The target was the bacterial protein FlgN.

Target sequence: MEASTLLDAHVQAKRIYNLLNEVMDVSRQMAEAMDRNDQVAIQMLVSMREEPIHKLRQARRVLKEQREALEPETARRLTQLLNGEEAETEAEAPLAAQVGANRRLLAQILELDQVLNRKMTREKSVYK

Starting nanobody, numbered sequentially along the chain: QVQLVESGGGLVQAGDSLRLSCAASGLTLEYTTAGWFRQAPGREREFVASIAGGTDTHYGTDSVKGRFAISRDNAKNTMYLQMNSLKPEDTAVYYCAAAKRPSRSGFRVYWGQGTQVTVSS

The two are predicted to dock like this:
């Protein structure tokens, strides 16, 4: 695989990592605000979280377009790496490591988001 | 020192329009989530609208959405709430608020002093 192909994907993977950290930071503060019943903080944080999620969608679209422009065999290998498969070469290792970190952070965010959704729904139904 | 200052409130008739302003100093609204809350006497404070980052807007209720529009002028570091088709039910003190993205040093919401909007029938 061309070094430029791996580099372009890694740039987007790093951008995704930074955006996932932004989402995690806001989501942790939402959980704290819900625990103390701070409705103002909850509303501000809900609004704040939308932008990094939108940027995540944009970064994922860039990676999709990159794969669509590649020869089929190269696109298949890049997809494998982006899905968390192990590097087969030293050139692939930085991307594979970044994707691994992204996937672990995303799993943590999704788990926290399930908790937030239950808290948010429960807060509305209690009427306080 | 962060300061948010509301203006543009007043007494109007039902059906009128009003534009509220929130001028900020000590923080750059473009890099915040900023919004409007309102509180009528004897009622809880209610979320009205917010604007985050570039152009992400959010509105509290369907009756506000479609009548109210939030915007930001980055050159003036000022946020606006355009309120159209005002109803007596919109009578409240309106507060602007802003918050920076959370960091290791925490999360804080900054508030203005409030501006009274009174809509008579």
């Amino acid at each position: 695989m061309e070094a430029s192909t791996l580099l372009d994907a890694h740039v987007q993977a790093k951008r995704i990592y930074n955006l996932l950290n932004e989402v995690m930071d806001v989501s942790r503060q939402m959980a704290e605000a819900m625990d103390r019943n701070d409705q103002v903080a909850i509303q501000m944080l809900v609004s704040m979280r939308e932008e990094p999620i939108h940027k995540l969608r944009q970064a994922r679209r860039v990676l999709k377009e990159q794969r669509e422009a590649l020869e089929p065999e190269t696109a298949r290998r890049l997809t494998q790496l982006l899905n968390g498969e192990e590097a087969e070469t030293e050139a692939e290792a930085p991307l594979a490591a970044q994707v691994g970190a992204n996937r672990r952070l995303l799993a943590q965010i999704l788990e926290l988001d399930q908790v937030l959704n239950r808290k948010m729904t429960r807060e509305k139904s209690v009427y306080k | 020192q962060v300061q948010l200052v509301e203006s543009g409130g007043g007494l109007v008739q039902a059906g009128d329009s009003l534009r509220l302003s929130c001028a900020a100093s000590g923080l750059t609204l473009e890099y915040t989530t900023a919004g409007w809350f309102r509180q009528a006497p004897g009622r809880e404070r209610e979320f009205v609208a917010s604007i985050a980052g570039g152009t992400d807007t959010h509105y509290g209720t369907d009756s506000v959405k479609g009548r109210f529009a939030i915007s930001r002028d980055n050159a003036k570091n000022t946020m606006y709430l355009q309120m159209n088709s005002l109803k007596p039910e919109d009578t409240a003190v309106y507060y602007c608020a802003a918050a920076k993205r959370p960091s290791r040093s925490g999360f804080r919401v900054y508030w203005g002093q409030g501006t009274q909007v009174t809509v008579s029938s």

All structures and binding effects described here, however plausible, were computed rather than measured.

## Step 1: Two CDR3 positions

Arg101Asn/Val109Ile ranked better than the start and became the working design. Asn101 gave up arginine's salt bridge to target Glu22 but stayed against Met48. Valine had only grazed the target, whereas the larger Ile109 packed against its Ala41 and Met44. Better hydrophobic contact may have helped, though neither mutation was tested alone.

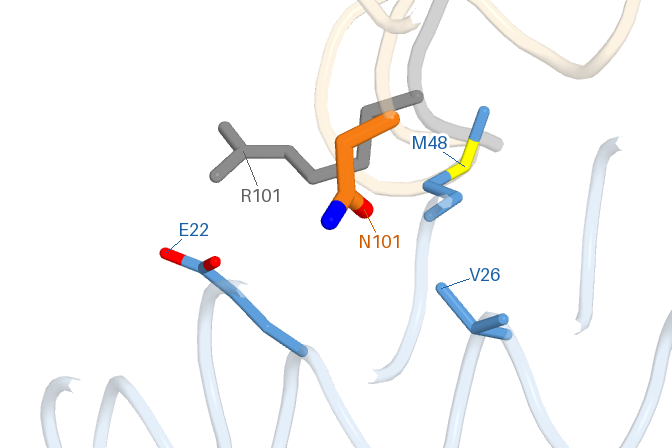
Arg101Asn near target Glu22, Val26 and Met48, with the old side chain gray, the new one orange and target residues blue. Here and below, any dashes link polar atoms that lie close in one sampled model; some don't hold up in repeat predictions, and the text doesn't count them.

## Step 2: All three loops

Thr33Ser/Gly53Asp/Ile109Leu ranked far worse than the working design. The nanobody adopted a different pose, in which residue 33 left target Ser47 and Met48 for Val40 and Gln43. Leu109 lay against target Met44 and Ser47, and Asp53 found no lasting partner. The shift could not be traced to one mutation.

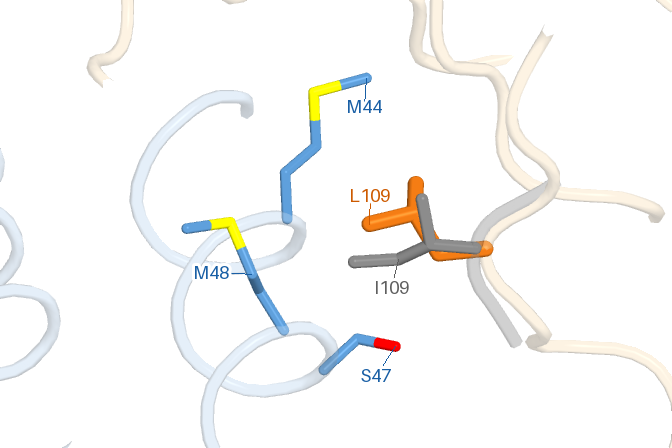
Ile109Leu near target Met44, Ser47 and Met48, with the old binder laid onto the new pose.

## Step 3: Positions 50, 97 and 102

Computed binding fell sharply with Ser50Asn/Ala97Phe/Pro102Asp, and no reliable pose emerged. Ser50 had hydrogen-bonded to target Ser47, and Pro102 had rested on target Val26, Gln29 and Met48. A charge on that largely nonpolar patch was plausibly costly, as was extra bulk at binder positions 50 and 97.

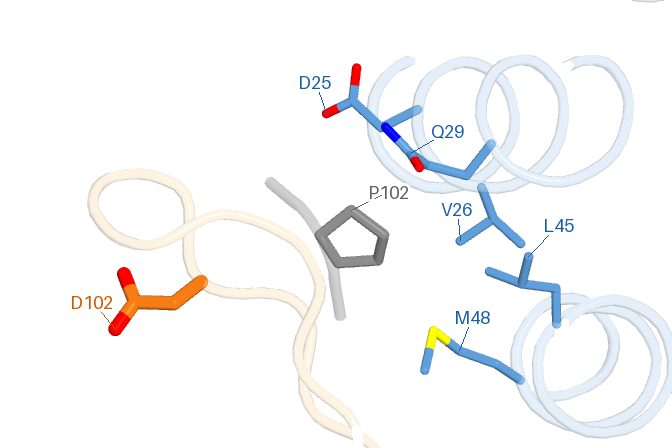
Pro102Asp laid onto the earlier pose, near target Asp25, Val26, Gln29, Leu45 and Met48.

## Step 4: Arginine at 58

His58Arg, in CDR2, improved predicted binding and was carried forward. Histidine had lain against target Ser47 and Glu50. Arginine kept those contacts, reached Val46, and hydrogen-bonded to Ser47 and to both the side chain and backbone of Gln43. Its length and multiple donors appeared to suit this polar stretch of helix.

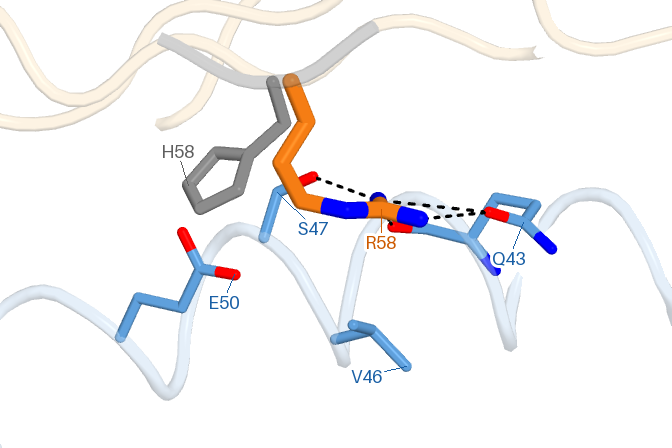
His58Arg beside target Gln43, Val46, Ser47 and Glu50.

## Step 5: Threonine at 58

Arg58Thr left predicted binding about unchanged, so Arg58 stayed. The short threonine lost all of arginine's steady contacts, but binder Ala52 now met target Glu50, and binder Thr55 met Glu50 and Glu51. These neighbors in the loop may have compensated.

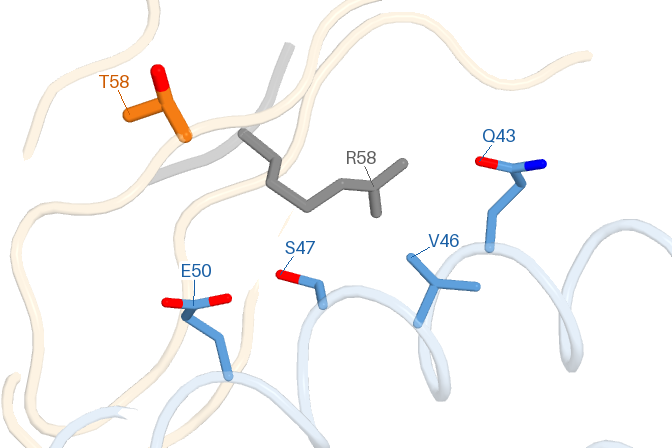
Arg58Thr beside target Gln43, Val46, Ser47 and Glu50.

## Step 6: Positions 34, 101 and 108

Ala34Val/Asn101Arg/Arg108Glu underperformed in silico. Arg101 restored the salt bridge to target Glu22 but also sat near target Lys55, whose like charge may have offset the benefit. Binder residue 34 still only brushed the target and residue 108 had no steady partner, so the contacts said little about their roles.

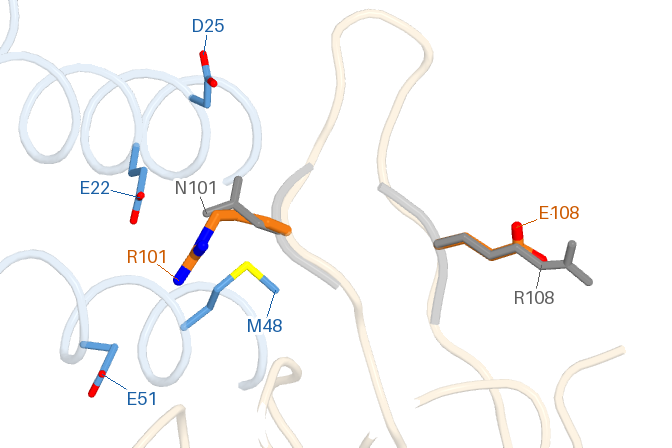
Asn101Arg/Arg108Glu with target Glu22, Asp25, Met48 and Glu51.

## Step 7: Positions 100 and 107

By the model, Lys100Tyr/Phe107Val was less likely to bind. The Phe107 ring had spanned target Gln29, Ala41, Leu45 and Met48. Valine covered only the last two, though its backbone hydrogen-bonded to Gln29, and binder Pro102 lost target Val26. Tyr100 remained as peripheral as lysine, making the missing ring the likelier cause.

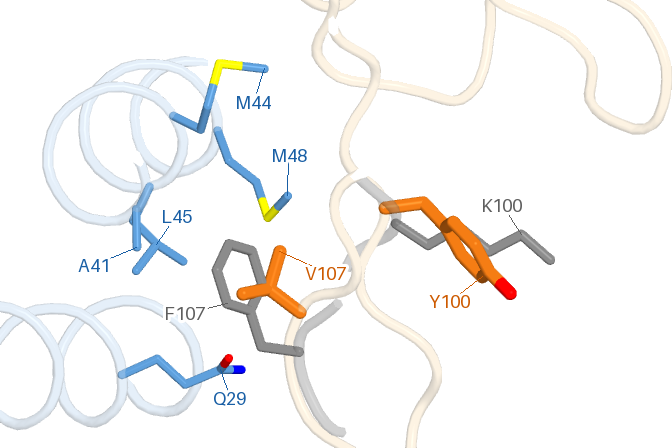
Lys100Tyr/Phe107Val with target Gln29, Ala41, Met44, Leu45 and Met48.

## Step 8: Three CDR3 positions

Ala98Glu/Ser103Glu/Phe107Gly ranked far worse and could not be placed with confidence. Glycine removed the ring's packing altogether. Ser103 had touched target Asp25, so glutamate there probably met repulsion, while Glu98 would have put a charge near target Met44. Any of these could have contributed.

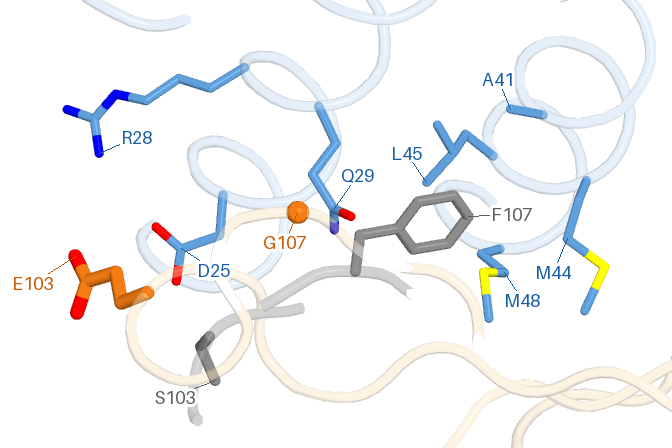
Ser103Glu/Phe107Gly with target Asp25, Arg28, Gln29, Ala41, Met44, Leu45 and Met48.

## Step 9: Valine at 33

Thr33Val reduced predicted binding. Valine kept threonine's contacts with target Ser47 and Met48 and added Met44, while binder Ile109 traded target Met44 for Ala41. As the two side chains are similar in shape, the cost may have come from losing the hydroxyl or from disturbing Ile109.

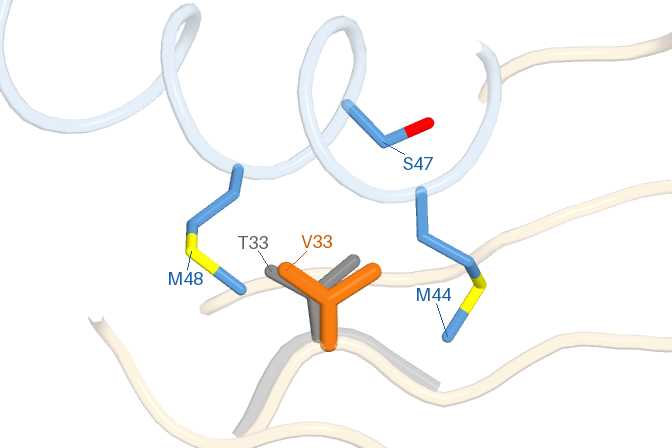
Thr33Val against target Met44, Ser47 and Met48.

## Step 10: Positions 33, 58 and 97

With Thr33Ile/Arg58His/Ala97Pro, computed binding went down steeply. Ile33 and Pro97 both gained packing against target Met44, but His58 lacked arginine's hydrogen bonds to target Gln43 and Ser47. Beyond undoing step 4, the variant again removed the hydroxyl at 33, and proline may have strained the strand leading into CDR3.

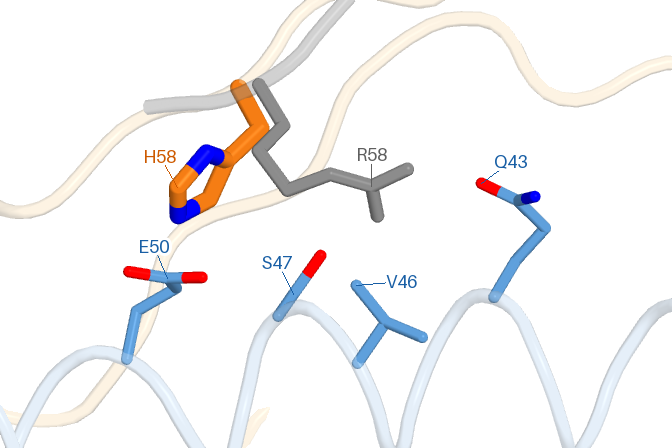
Arg58His beside target Gln43, Val46, Ser47 and Glu50.

## Step 11: Positions 34, 101 and 107

Ala34Phe/Asn101Phe/Phe107Asn underperformed by a wide margin in silico. Phe101 reached target Glu22, Val26 and Met48, but Asn107 merely skimmed target Gln29, and binder Pro102 lost both Val26 and Gln29. A ring at 101 apparently could not make up for the one at 107, although the bulky Phe34, which gained no contact, may also have hurt.

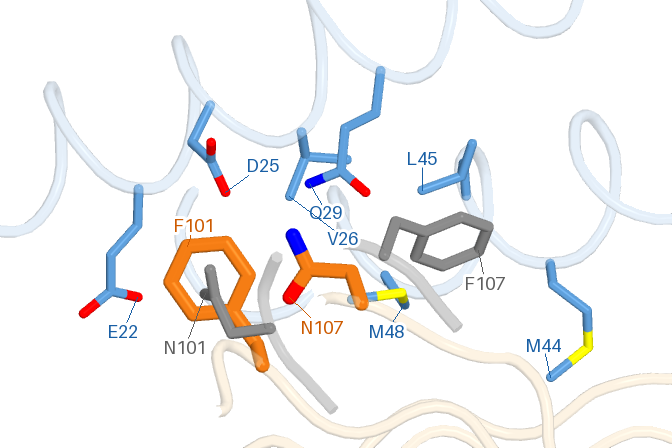
Asn101Phe/Phe107Asn with target Glu22, Asp25, Val26, Gln29, Met44, Leu45 and Met48.

## Step 12: Tryptophan at 99

Ala99Trp ranked worse. Where alanine had hardly reached target Met44 and Met48, tryptophan packed against both and hydrogen-bonded to the Met44 backbone. However, binder Arg58 lost its packing on target Ser47, and Phe107 lost target Gln29. The large indole seemed to gain its contacts at the expense of others.

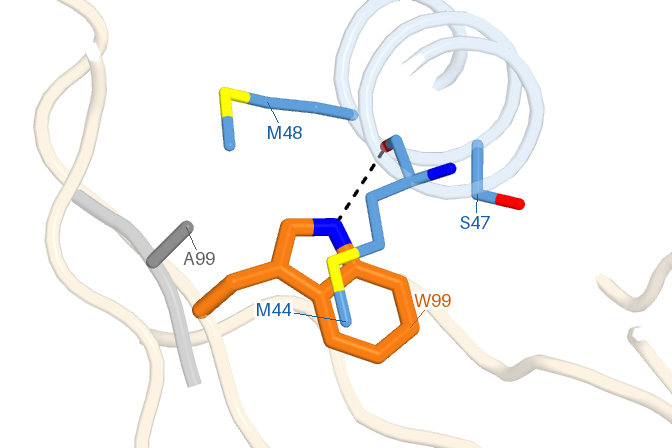
Ala99Trp against target Met44, Ser47 and Met48.

## Step 13: Positions 54, 56 and 106

Gly54Asp/Asp56Ile/Gly106Thr outperformed the working design in silico and replaced it. Asp56 had sat loosely by target Glu50, Glu51 and His54, and Ile56 packed against all of them. Binder Ser103 also gained a hydrogen bond to target Asp25, and Ile109 regained target Ala41. Swapping an acid for a nonpolar side chain beside the glutamates was the likeliest benefit. Asp54 and Thr106 made no steady contacts, but could have shaped their loops.

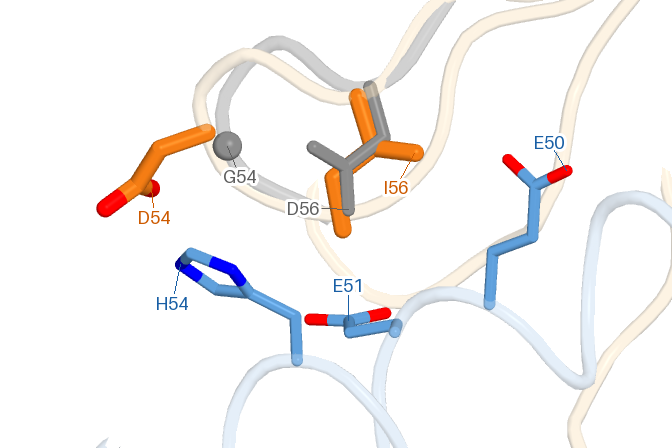
Gly54Asp/Asp56Ile near target Glu50, Glu51 and His54.

## Step 14: Histidine at 107

Computed binding went down with Phe107His. Histidine hydrogen-bonded to target Gln29 and kept Leu45 but lost Met48. Binder Asn101 also lost a hydrogen bond to target Glu22, and Pro102 slipped off target Asp25 and Gln29. This single mutation suggested that a smaller, polar ring supported CDR3 less well.

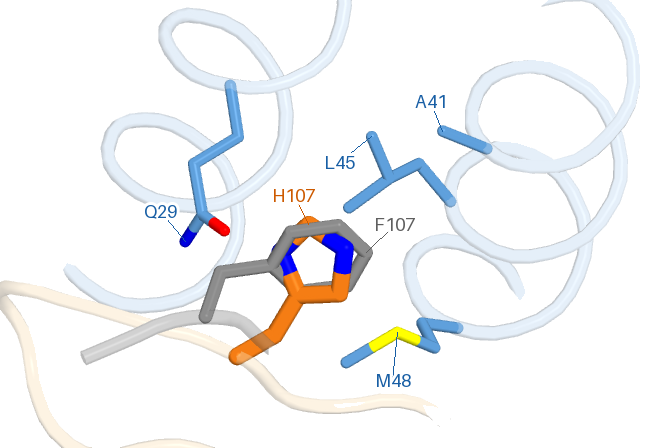
Phe107His with target Gln29, Ala41, Leu45 and Met48.

## Step 15: Threonine at 52

Ala52Thr ranked about level with the working design and was not kept. Alanine had made only glancing contact, whereas threonine hydrogen-bonded to the backbone of target Ser47 and packed against Glu51. The cost of stripping water from the hydroxyl may have canceled the gain.

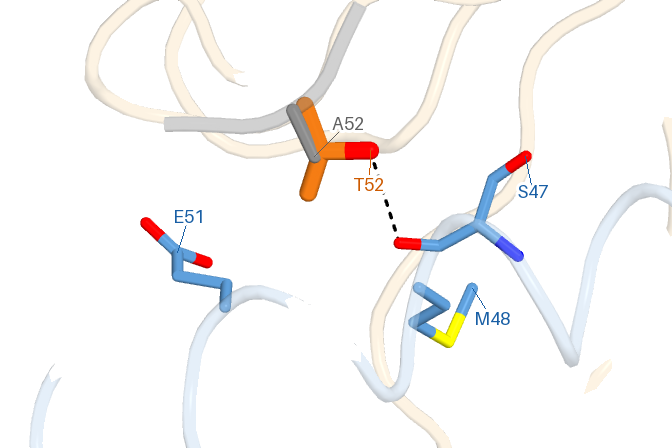
Ala52Thr near target Ser47, Met48 and Glu51.

## Step 16: Positions 101, 105 and 107

Asn101Leu/Ser105Thr/Phe107His was less likely to bind, by the model. Leu101 exchanged the hydrogen bond to target Glu22 for contact with Val26, His107 again lost target Met48, and Thr105 had no steady partner. Binder Pro102 lost target Asp25 and Val26, and Ser103 lost its bond to Asp25. Given step 14, His107 alone might have explained the decline.

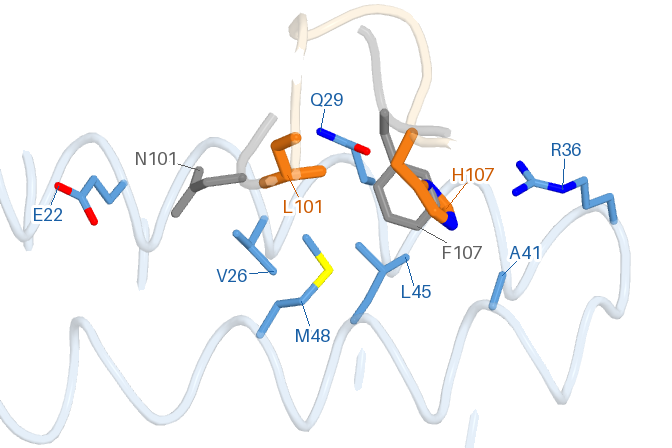
Asn101Leu/Phe107His with target Glu22, Val26, Gln29, Arg36, Ala41, Leu45 and Met48.

## The final design

The best design came from step 13 and ranked far better than the start, with a confidently predicted interface. It carried Gly54Asp/Asp56Ile/His58Arg/Arg101Asn/Gly106Thr/Val109Ile.

Final sequence: QVQLVESGGGLVQAGDSLRLSCAASGLTLEYTTAGWFRQAPGREREFVASIAGDTITRYGTDSVKGRFAISRDNAKNTMYLQMNSLKPEDTAVYYCAAAKNPSRSTFRIYWGQGTQVTVSS

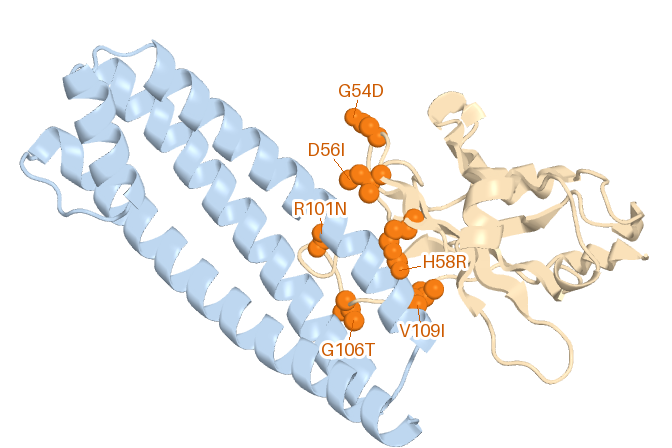
The whole final complex, with FlgN pale blue, the nanobody pale orange and side chains that differ from the start as orange spheres.

## What FlgN wants from a binder

The predictions favored nonpolar cover for the target's helical patch of Val26, Val40, Ala41, Met44, Leu45 and Met48. The binder supplied it through Pro102, Phe107 and Ile109 in CDR3 and Phe37 and Trp111 in the framework. Every variant that replaced Phe107 ranked lower.

Around that patch, the favored design used small polar side chains: Thr33 and Ser50 at target Ser47, Asn101 at target Glu22, and Ser103 at target Asp25. In CDR2, nonpolar Ile56 lay against target Glu50, Glu51 and His54. The long, hydrogen-bonding Arg58 beat histidine, although threonine ranked about equally.

The predictions disfavored smaller or polar residues at binder position 107, valine at 33 and tryptophan at 99. Acids at 98, 102 and 103 were also suspect, though tried only in combinations. Added contacts did not ensure a better rank, particularly when existing ones were lost.